The target is a pyridoxamine 5'-phosphate oxidase N-terminal domain-containing protein from Streptomyces.

Target sequence: MPLMRYGWEPQLGGGEGRAPRRGYRGPSTPPNRPLEDPVPVPLGEDVLALLRLPSTCYIATTMPDGSPQLTQTWVDTDGEHVLINSVESHQKTRNIARDPRVAIAVADPAQPASYVQIRGRVVRVTTEGAAEHIEALAQKYLGGPYPWFGGRDQVRVLYVIQPERISSPRG

Starting nanobody, numbered sequentially along the chain: QLQLVESGGGLVQAGGSLRLSCTASGSTIGMGWFRQGPGKEREFVASIHWIDGEIYYVDSVKGRFTISRDNAKNTLYLQMNSLKSEDTAVYYCAAISFSSPRQMLHWGKGTRVTVSS

Predicted structure:
Amino acid sequence: MPLMRYGWEPQLGGGEGRAPRRGYRGPSTPPNRPLEDPVPVPLGEDVLALLRLPSTCYIATTMPDGSPQLTQTWVDTDGEHVLINSVESHQKTRNIARDPRVAIAVADPAQPASYVQIRGRVVRVTTEGAAEHIEALAQKYLGGPYPWFGGRDQVRVLYVIQPERISSPRG
Amino acid sequence: QLQLVESGGGLVQAGGSLRLSCTASGSTIGMGWFRQGPGKEREFVASIHWIDGEIYYVDSVKGRFTISRDNAKNTLYLQMNSLKSEDTAVYYCAAISFSSPRQMLHWGKGTRVTVSS
Repeated sequence: MPLMRYGWEPQLGGGEGRAPRRGYRGPSTPPNRPLEDPVPVPLGEDVLALLRLPSTCYIATTMPDGSPQLTQTWVDTDGEHVLINSVESHQKTRNIARDPRVAIAVADPAQPASYVQIRGRVVRVTTEGAAEHIEALAQKYLGGPYPWFGGRDQVRVLYVIQPERISSPRG
Repeated sequence: QLQLVESGGGLVQAGGSLRLSCTASGSTIGMGWFRQGPGKEREFVASIHWIDGEIYYVDSVKGRFTISRDNAKNTLYLQMNSLKSEDTAVYYCAAISFSSPRQMLHWGKGTRVTVSS
């Protein structure tokens, strides 16, 4: 498999945005109607199968300055939501508290070019059941108990993520 | 099969220092130190967390122990300063490796640290 670090990325000189220009006329915006709320989408059979495998997973959250933060994580599902386990004090947990929108890439490590993108939002961050959940993830990914790499006093949290858009290279 | 080899344990006076090393025989995506004192359960000491790159310490060692990693040598270090008798334990290196399709947890055989009063 080609290493992602060797991929070409365009260098766009001068492409960084400046502060919004002064002179924007106030709210001459389109008619005042609410933005449509995203509609939850079901996890299809193929996506559910992928989430139940020890798939490679990356999650993107939004930093306070609006830039993305991307981290690798473990993933599973309850059949309706994408479930990710993390730590209460981690940056991504603070990011989600401010902006619950997330993007997730999931791939079978045996077929990494055949990935799935899931965009959605975290609808719940909870400590309830989070310790049991990381143990379940460890069983799936490690074949054994979670070693508690941050110590037993570490506060684990569960992100419950409602899918809103699912896409893959095939369509 | 990933192998983890610890070294650097020994007998040291309270207030002294030791540096533990753990060399991995292959690539890892996360490593940490655990210890088991006499009559106690194994407890977490320090780690470099592979998911978000953060370093963690158990409260009892903060400010005294420093974890570090030399990726070129596949070696994890634990610099232990201001040692106390409570630090007496067998210290174990643990690591996660990726072995498609599964990640695997590995433990070293341990290195003994004895801190005398």

Nothing here is measured in a lab: every structure and every effect on binding is a computer prediction.

## Candidate 1

Is E54R likely to harm binding? Yes, it is predicted to be harmful, so the starting design remains the current lead. The binder's Glu54 hydrogen-bonds to target His90. With a longer, positively charged arginine there, the binder cannot be placed reliably. Losing that bond may matter, but no dependable new contacts explain the result.

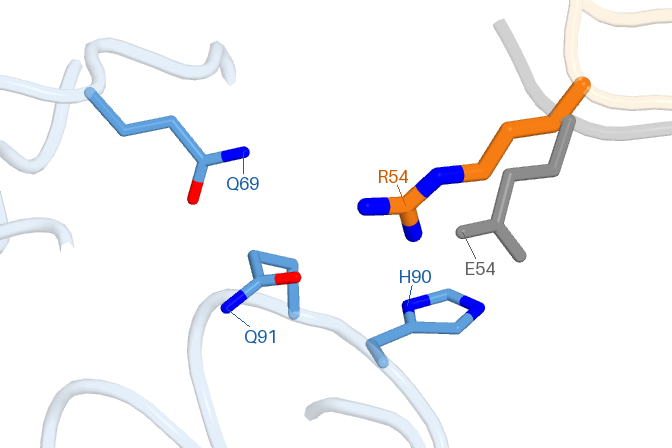
E54R laid onto the earlier pose near target Gln69, His90 and Gln91, with the old side chain gray, the new one orange and target residues blue. Here and below, any dashes link polar atoms that lie close in one sampled model; some don't hold up in repeat predictions, and the text doesn't count them.

## Candidate 2

Which direction does predicted binding move with G30I and P101Y together? Sharply upward, and both edits are carried forward. In the binder, Gly30 has no steady contact, whereas Ile30 rests against target Phe149. Pro101 only grazes target Pro54 and Pro109, whereas Tyr101 lies against target Pro109 and Ala110. The pose shifts, and binder Tyr56 leaves target Gly150. Both new side chains plausibly bury more nonpolar surface, but neither can be credited alone.

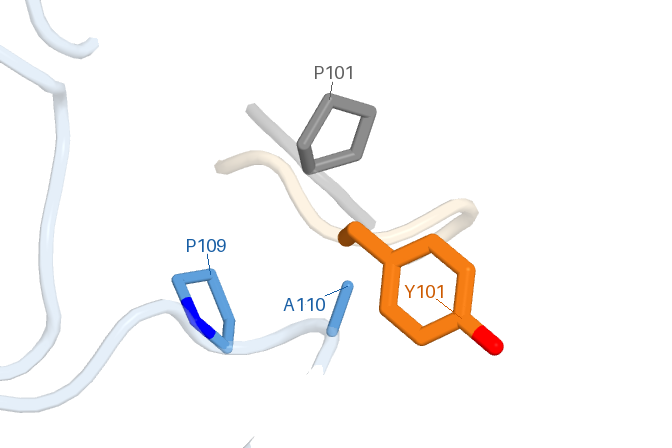
P101Y beside target Pro109 and Ala110.

## Candidate 3

Would I96G make the nanobody bind any differently from the current lead? Yes, it is predicted to bind far more weakly, and the edit is dropped. Binder Ile96 touches both Leu142 and Phe149 of the target, and glycine keeps neither contact. The binder shifts, bringing its Ile30 against target Trp8, which apparently cannot make up for the missing hydrophobic bridge.

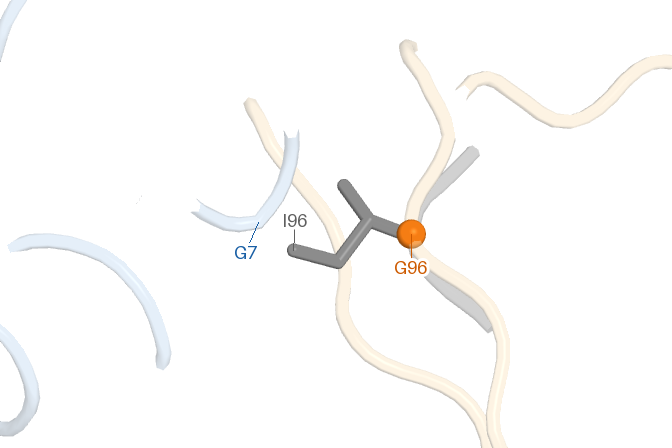
I96G near target Gly7, with the old binder laid onto the new pose.

## Candidate 4

Gain, loss or no change from Y101V? Essentially no predicted change, so the lead keeps Tyr101. Valine retains the contact with target Ala110 and gives up Pro109, while binder Tyr56 regains target Gly150. An aromatic ring seems dispensable at this position.

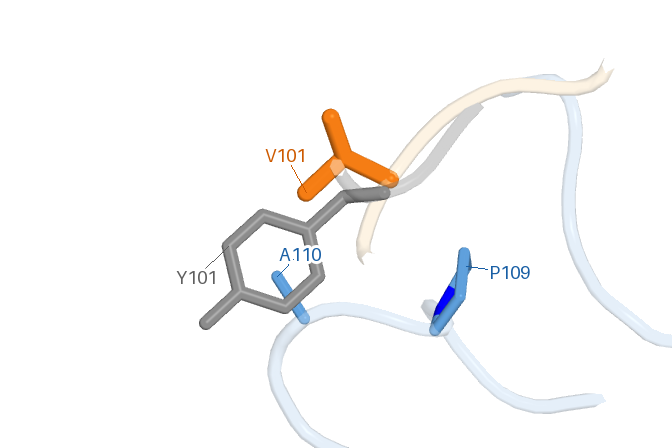
Y101V beside target Pro109 and Ala110.

## Candidate 5

Does the L105Y variant still hold onto the target as well as the current lead? No, its predicted hold is much weaker, and leucine stays. Binder Leu105 nestles against target Pro147 and Phe149. Tyrosine loses both and only brushes target Leu142 in a shifted pose, suggesting that its long, rigid ring fits this space poorly.

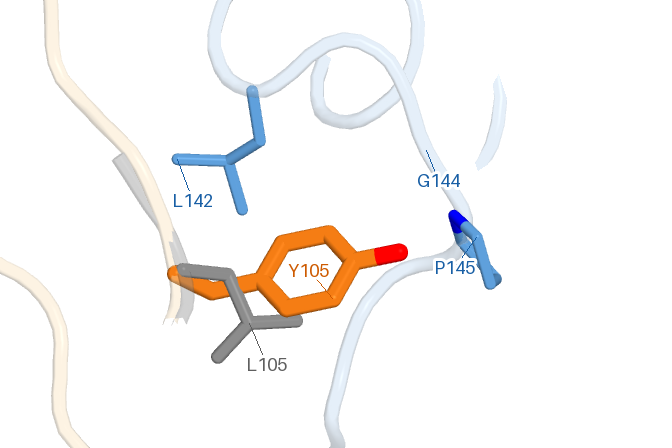
L105Y near target Leu142, Gly144 and Pro145, with the old binder laid onto the new pose.

## Candidate 6

Is I30P likely to be harmful to binding? Yes, the predicted harm is large, and the lead keeps Ile30. Proline loses isoleucine's contact with target Phe149. As the pose shifts, binder Ala94 and Ile96 also leave that ring, and Ile96 leaves target Leu142. New contacts from binder Met31 to target Phe149 and binder Ile51 to target Gln72 do not compensate. Proline restricts the backbone, so the damage may reflect a distorted loop as well as lost packing.

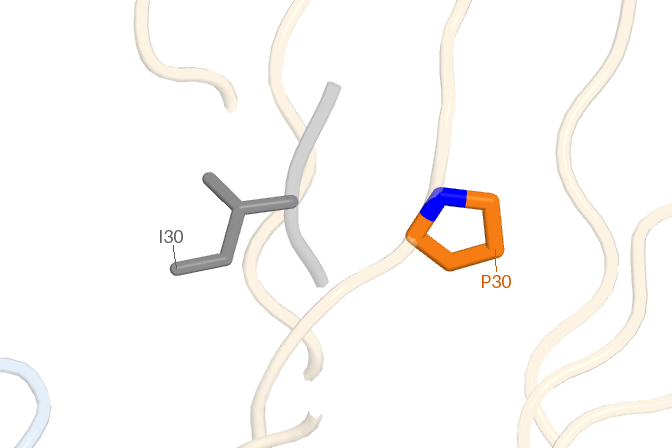
I30P, with the old binder laid onto the new pose and no target residue close enough to draw.

## Candidate 7

Which way does predicted binding move with G32M? Steeply downward, so the edit is discarded. Binder Gly32 scarcely reaches target Phe149, while methionine presses against it. However, the pose shifts: binder Phe34 and Ala94 lose that ring, and binder Phe44 loses target Gly151. Glycine probably leaves room that the target's ring needs.

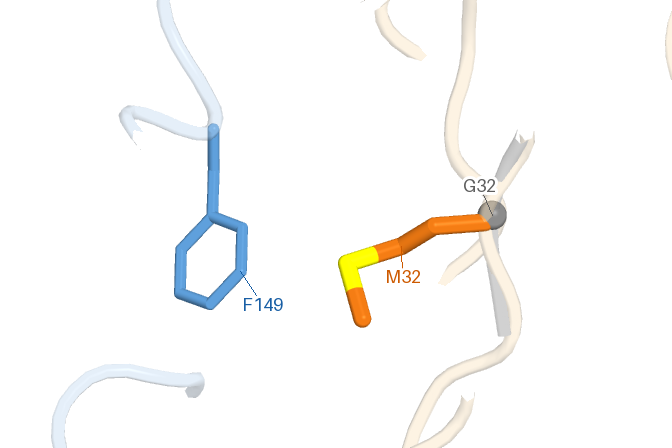
G32M beside target Phe149, with the old binder laid onto the new pose.

## Candidate 8

Would I29V leave the nanobody binding any differently from the current lead? No, predicted binding is about the same, and isoleucine is retained. Binder Ile29 has no consistent partner, while the smaller valine touches target Tyr6. An extra contact evidently need not improve a design.

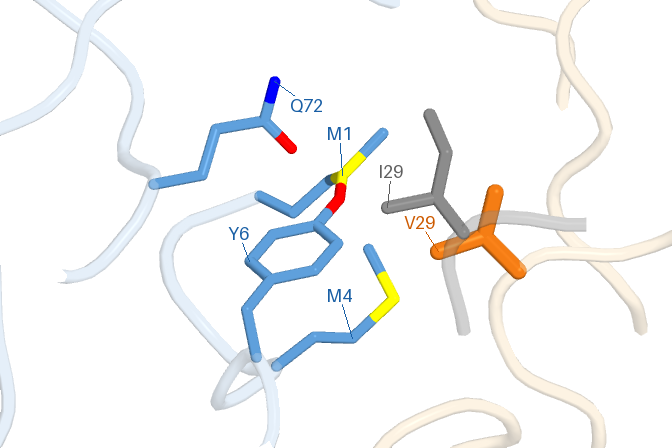
I29V near target Met1, Met4, Tyr6 and Gln72.

## Candidate 9

Gain, loss or no change from A94F with F98I? A large predicted loss, and neither edit is kept. In the lead, binder Ala94 meets target Phe149 and binder Phe98 meets target Pro109. The variant has no reliable pose, so its contacts cannot explain the loss. A bulky ring replacing alanine could crowd target Phe149, but the two edits cannot be separated.

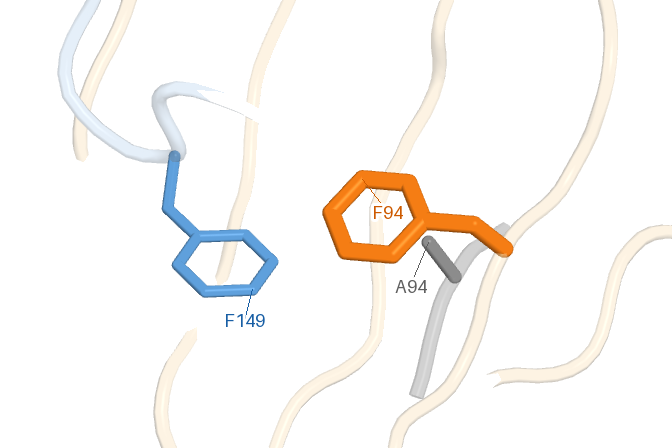
A94F beside target Phe149.

## Candidate 10

Does the variant with Y56Q and Q103I hold on as well as the current lead? No, it is predicted to hold less well, and both edits are dropped. Hydrogen bonds from binder Tyr56 to target His90 and binder Gln103 to target Trp74 give way to glancing contacts. In the shifted pose, binder Ser47 loses its bond to the backbone of target Phe149, and binder Ala94 and Ile96 lose some packing, although binder Leu105 and Trp107 gain some. The lost hydrogen bonds are a plausible cause, with each edit's share unknown.

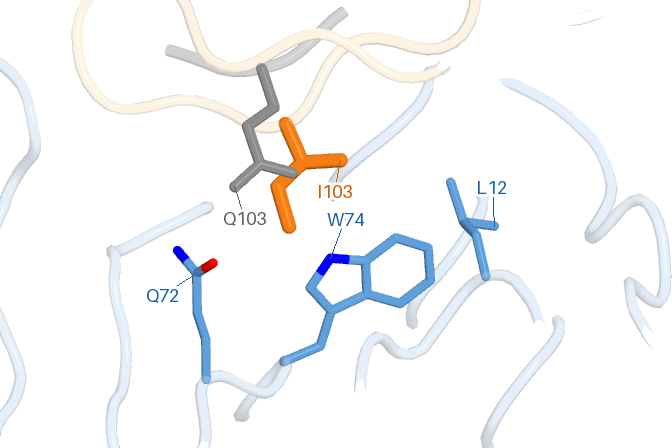
Q103I near target Leu12, Gln72 and Trp74, with the old binder laid onto the new pose.

## Candidate 11

Is Y101F likely to hurt binding? No, it is predicted to be neutral, and the lead is unchanged. Despite a shift in pose, phenylalanine covers target Pro109 and Ala110 as tyrosine does. Together with the valine result, this suggests that binder position 101 offers nonpolar contact and has little use for the hydroxyl.

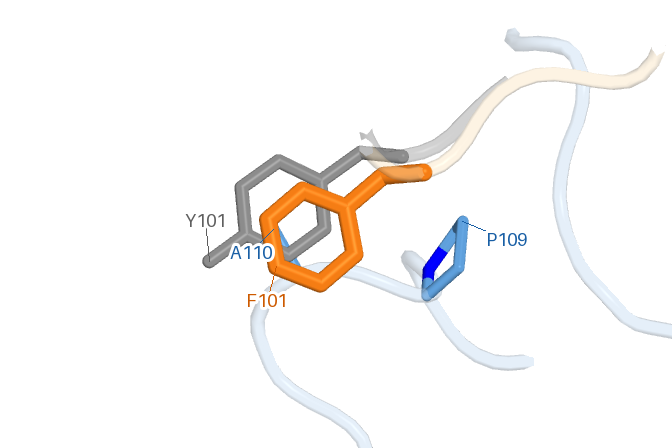
Y101F beside target Pro109 and Ala110.

## Candidate 12

In which direction does Q103L move predicted binding? Downward, so glutamine stays. Binder Gln103 hydrogen-bonds to target Trp74. Leucine still touches that residue in a shifted pose, but its side chain cannot form the bond. Because the two are similar in size, the result points to the value of a polar group here.

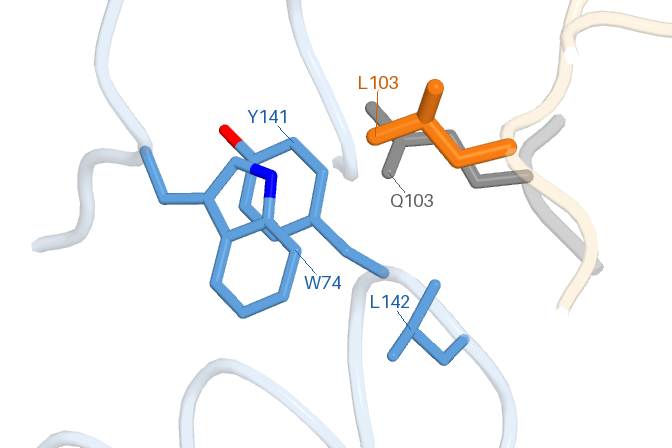
Q103L near target Trp74, Tyr141 and Leu142.

## Candidate 13

Would the G32F variant bind any differently from the current lead? Yes, far more weakly by prediction, and the lead keeps Gly32. Phenylalanine contacts target Phe149, which glycine hardly touches, but the binder moves. Its Ser47 loses the backbone hydrogen bond and its Ala94 loses target Phe149, although its Leu105 gains target Leu142. As with methionine, filling this space appears to unseat the target's ring.

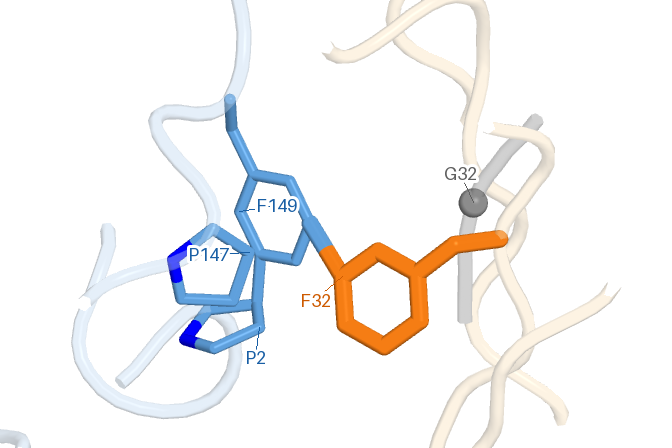
G32F near target Pro2, Pro147 and Phe149.

## Candidate 14

Gain, loss or no change from A95R with L105I? No appreciable change is predicted, and neither edit is adopted. Binder Ile105 meets target Pro147 and Phe149 just as leucine does, and binder position 95 only skims Phe149 as either alanine or arginine. The preserved contacts suggest that both edits are tolerated, though they are tested only together.

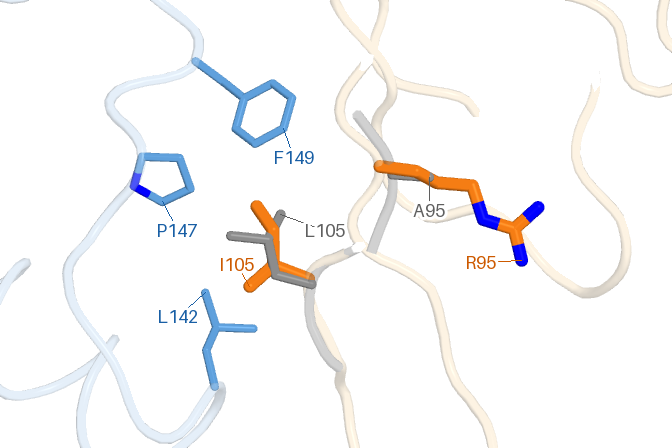
L105I and A95R near target Leu142, Pro147 and Phe149.

## Candidate 15

Does the Q103V variant still grip the target as well as the current lead? No, its predicted grip is weaker, and the edit is dropped. Valine gives up glutamine's hydrogen bond to target Trp74 and only grazes target Tyr141 and Leu142. In the altered pose, binder Leu105 takes over target Leu142 from binder Ile96, and binder Tyr101 leaves target Ala110. Again, a purely aliphatic side chain seems a poor match here.

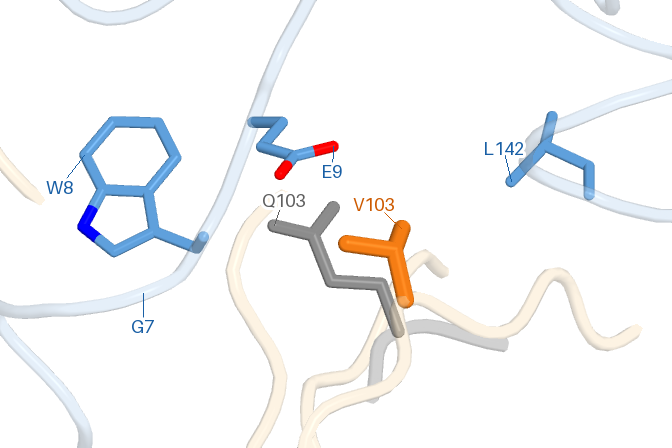
Q103V near target Gly7, Trp8, Glu9 and Leu142, with the old binder laid onto the new pose.

## Candidate 16

Is E54R likely to harm binding when made on the current lead? No, it is predicted to be beneficial, and it is carried forward. Here binder Glu54 has no steady contact, whereas arginine lies against target His90. The pose shifts, and binder Tyr56 regains target Gly150. The same edit is unfavorable in the starting design, where glutamate has a hydrogen bond to lose. After G30I and P101Y that bond is already gone, which may explain why arginine's reach now helps.

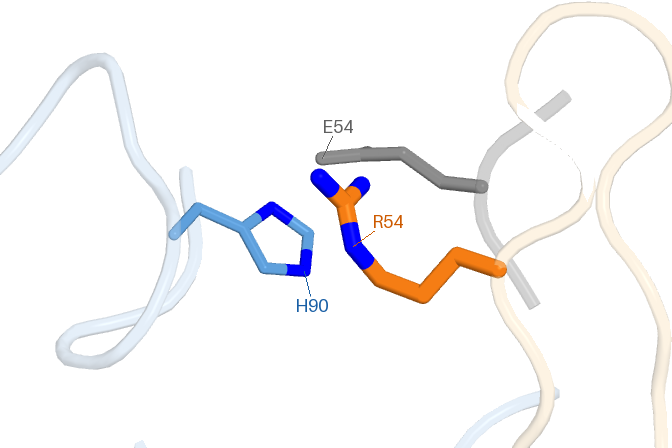
E54R beside target His90.

## Candidate 17

Which direction does predicted binding take with Q103Y? Upward, and this variant becomes the current lead. Glutamine's hydrogen bond to target Trp74 is exchanged for one from tyrosine to target Gln72, and the ring settles against target Gln72, Trp74 and Tyr141. The pose adjusts, adding a contact between binder Phe98 and target Thr56. Tyrosine seems to combine broad packing with the polar group that the aliphatic replacements lack.

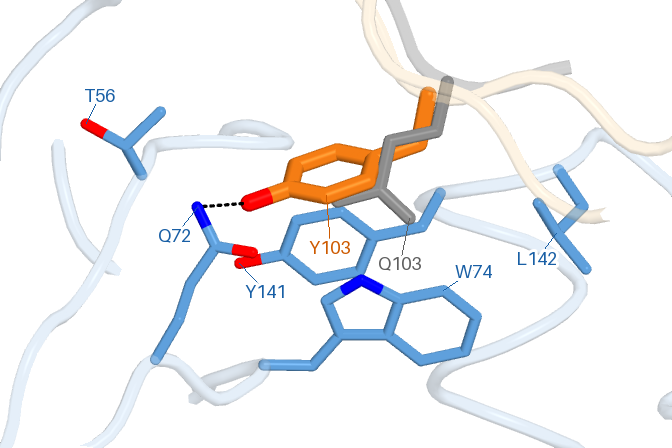
Q103Y among target Thr56, Gln72, Trp74, Tyr141 and Leu142.

## Candidate 18

Would Y103D leave the nanobody binding any differently from the current lead? Yes, it is expected to bind much more weakly, so tyrosine stays. Aspartate hydrogen-bonds to target Trp74 in a shifted pose, but loses tyrosine's packing and its bond to target Gln72. A hydrogen bond alone is apparently insufficient, perhaps because a short, charged side chain is costly to bury among aromatic residues.

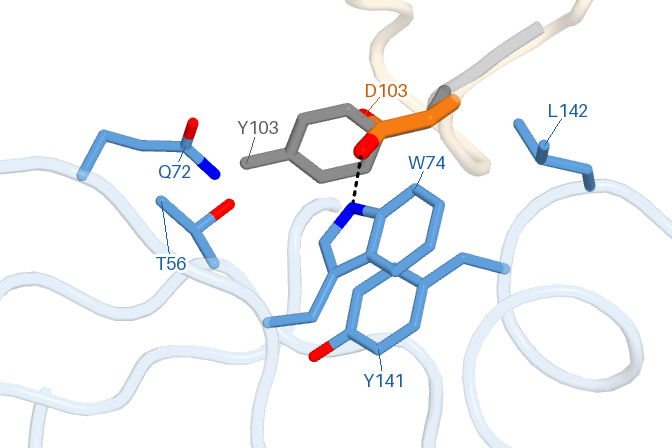
Y103D among target Thr56, Gln72, Trp74, Tyr141 and Leu142.

## What the predictions favor

The best design overall carries G30I, E54R, P101Y and Q103Y. It has a confidently modelled interface and is predicted to bind far better than the start.

Final sequence: QLQLVESGGGLVQAGGSLRLSCTASGSTIIMGWFRQGPGKEREFVASIHWIDGRIYYVDSVKGRFTISRDNAKNTLYLQMNSLKSEDTAVYYCAAISFSSYRYMLHWGKGTRVTVSS

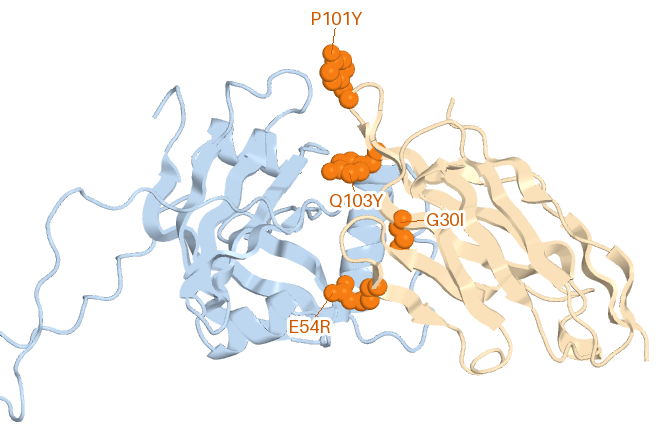
The whole final complex, with the target pale blue, the binder pale orange and side chains that differ from the start as orange spheres.

Above all, the predictions favor a fitted hydrophobic pocket for target Phe149. The binder lines it with Ile30, Phe34, Phe44, Ala94, Ile96 and Leu105, while its Ser47 hydrogen-bonds to the phenylalanine's backbone. Binder Ile96 and Leu105 also reach target Leu142. Branched aliphatic side chains suit binder positions 30, 96 and 105, while 32, and possibly 94, is best kept small.

Around the pocket, binder position 103 favors an uncharged hydrogen-bonding side chain, with tyrosine the best of those tried against target Gln72, Trp74 and Tyr141. Binder Arg54 and Tyr56 both hydrogen-bond to target His90 in the final model, although arginine's benefit depends on the surrounding design. Binder Phe98 and Tyr101 cover the patch around target Pro109, and phenylalanine or valine serves about equally at 101.

The predictions argue against bulk at binder position 32, proline at 30, glycine at 96, tyrosine at 105, and aliphatic residues or aspartate at 103. They also disfavor gaining a new contact at the cost of the existing hold on target Phe149.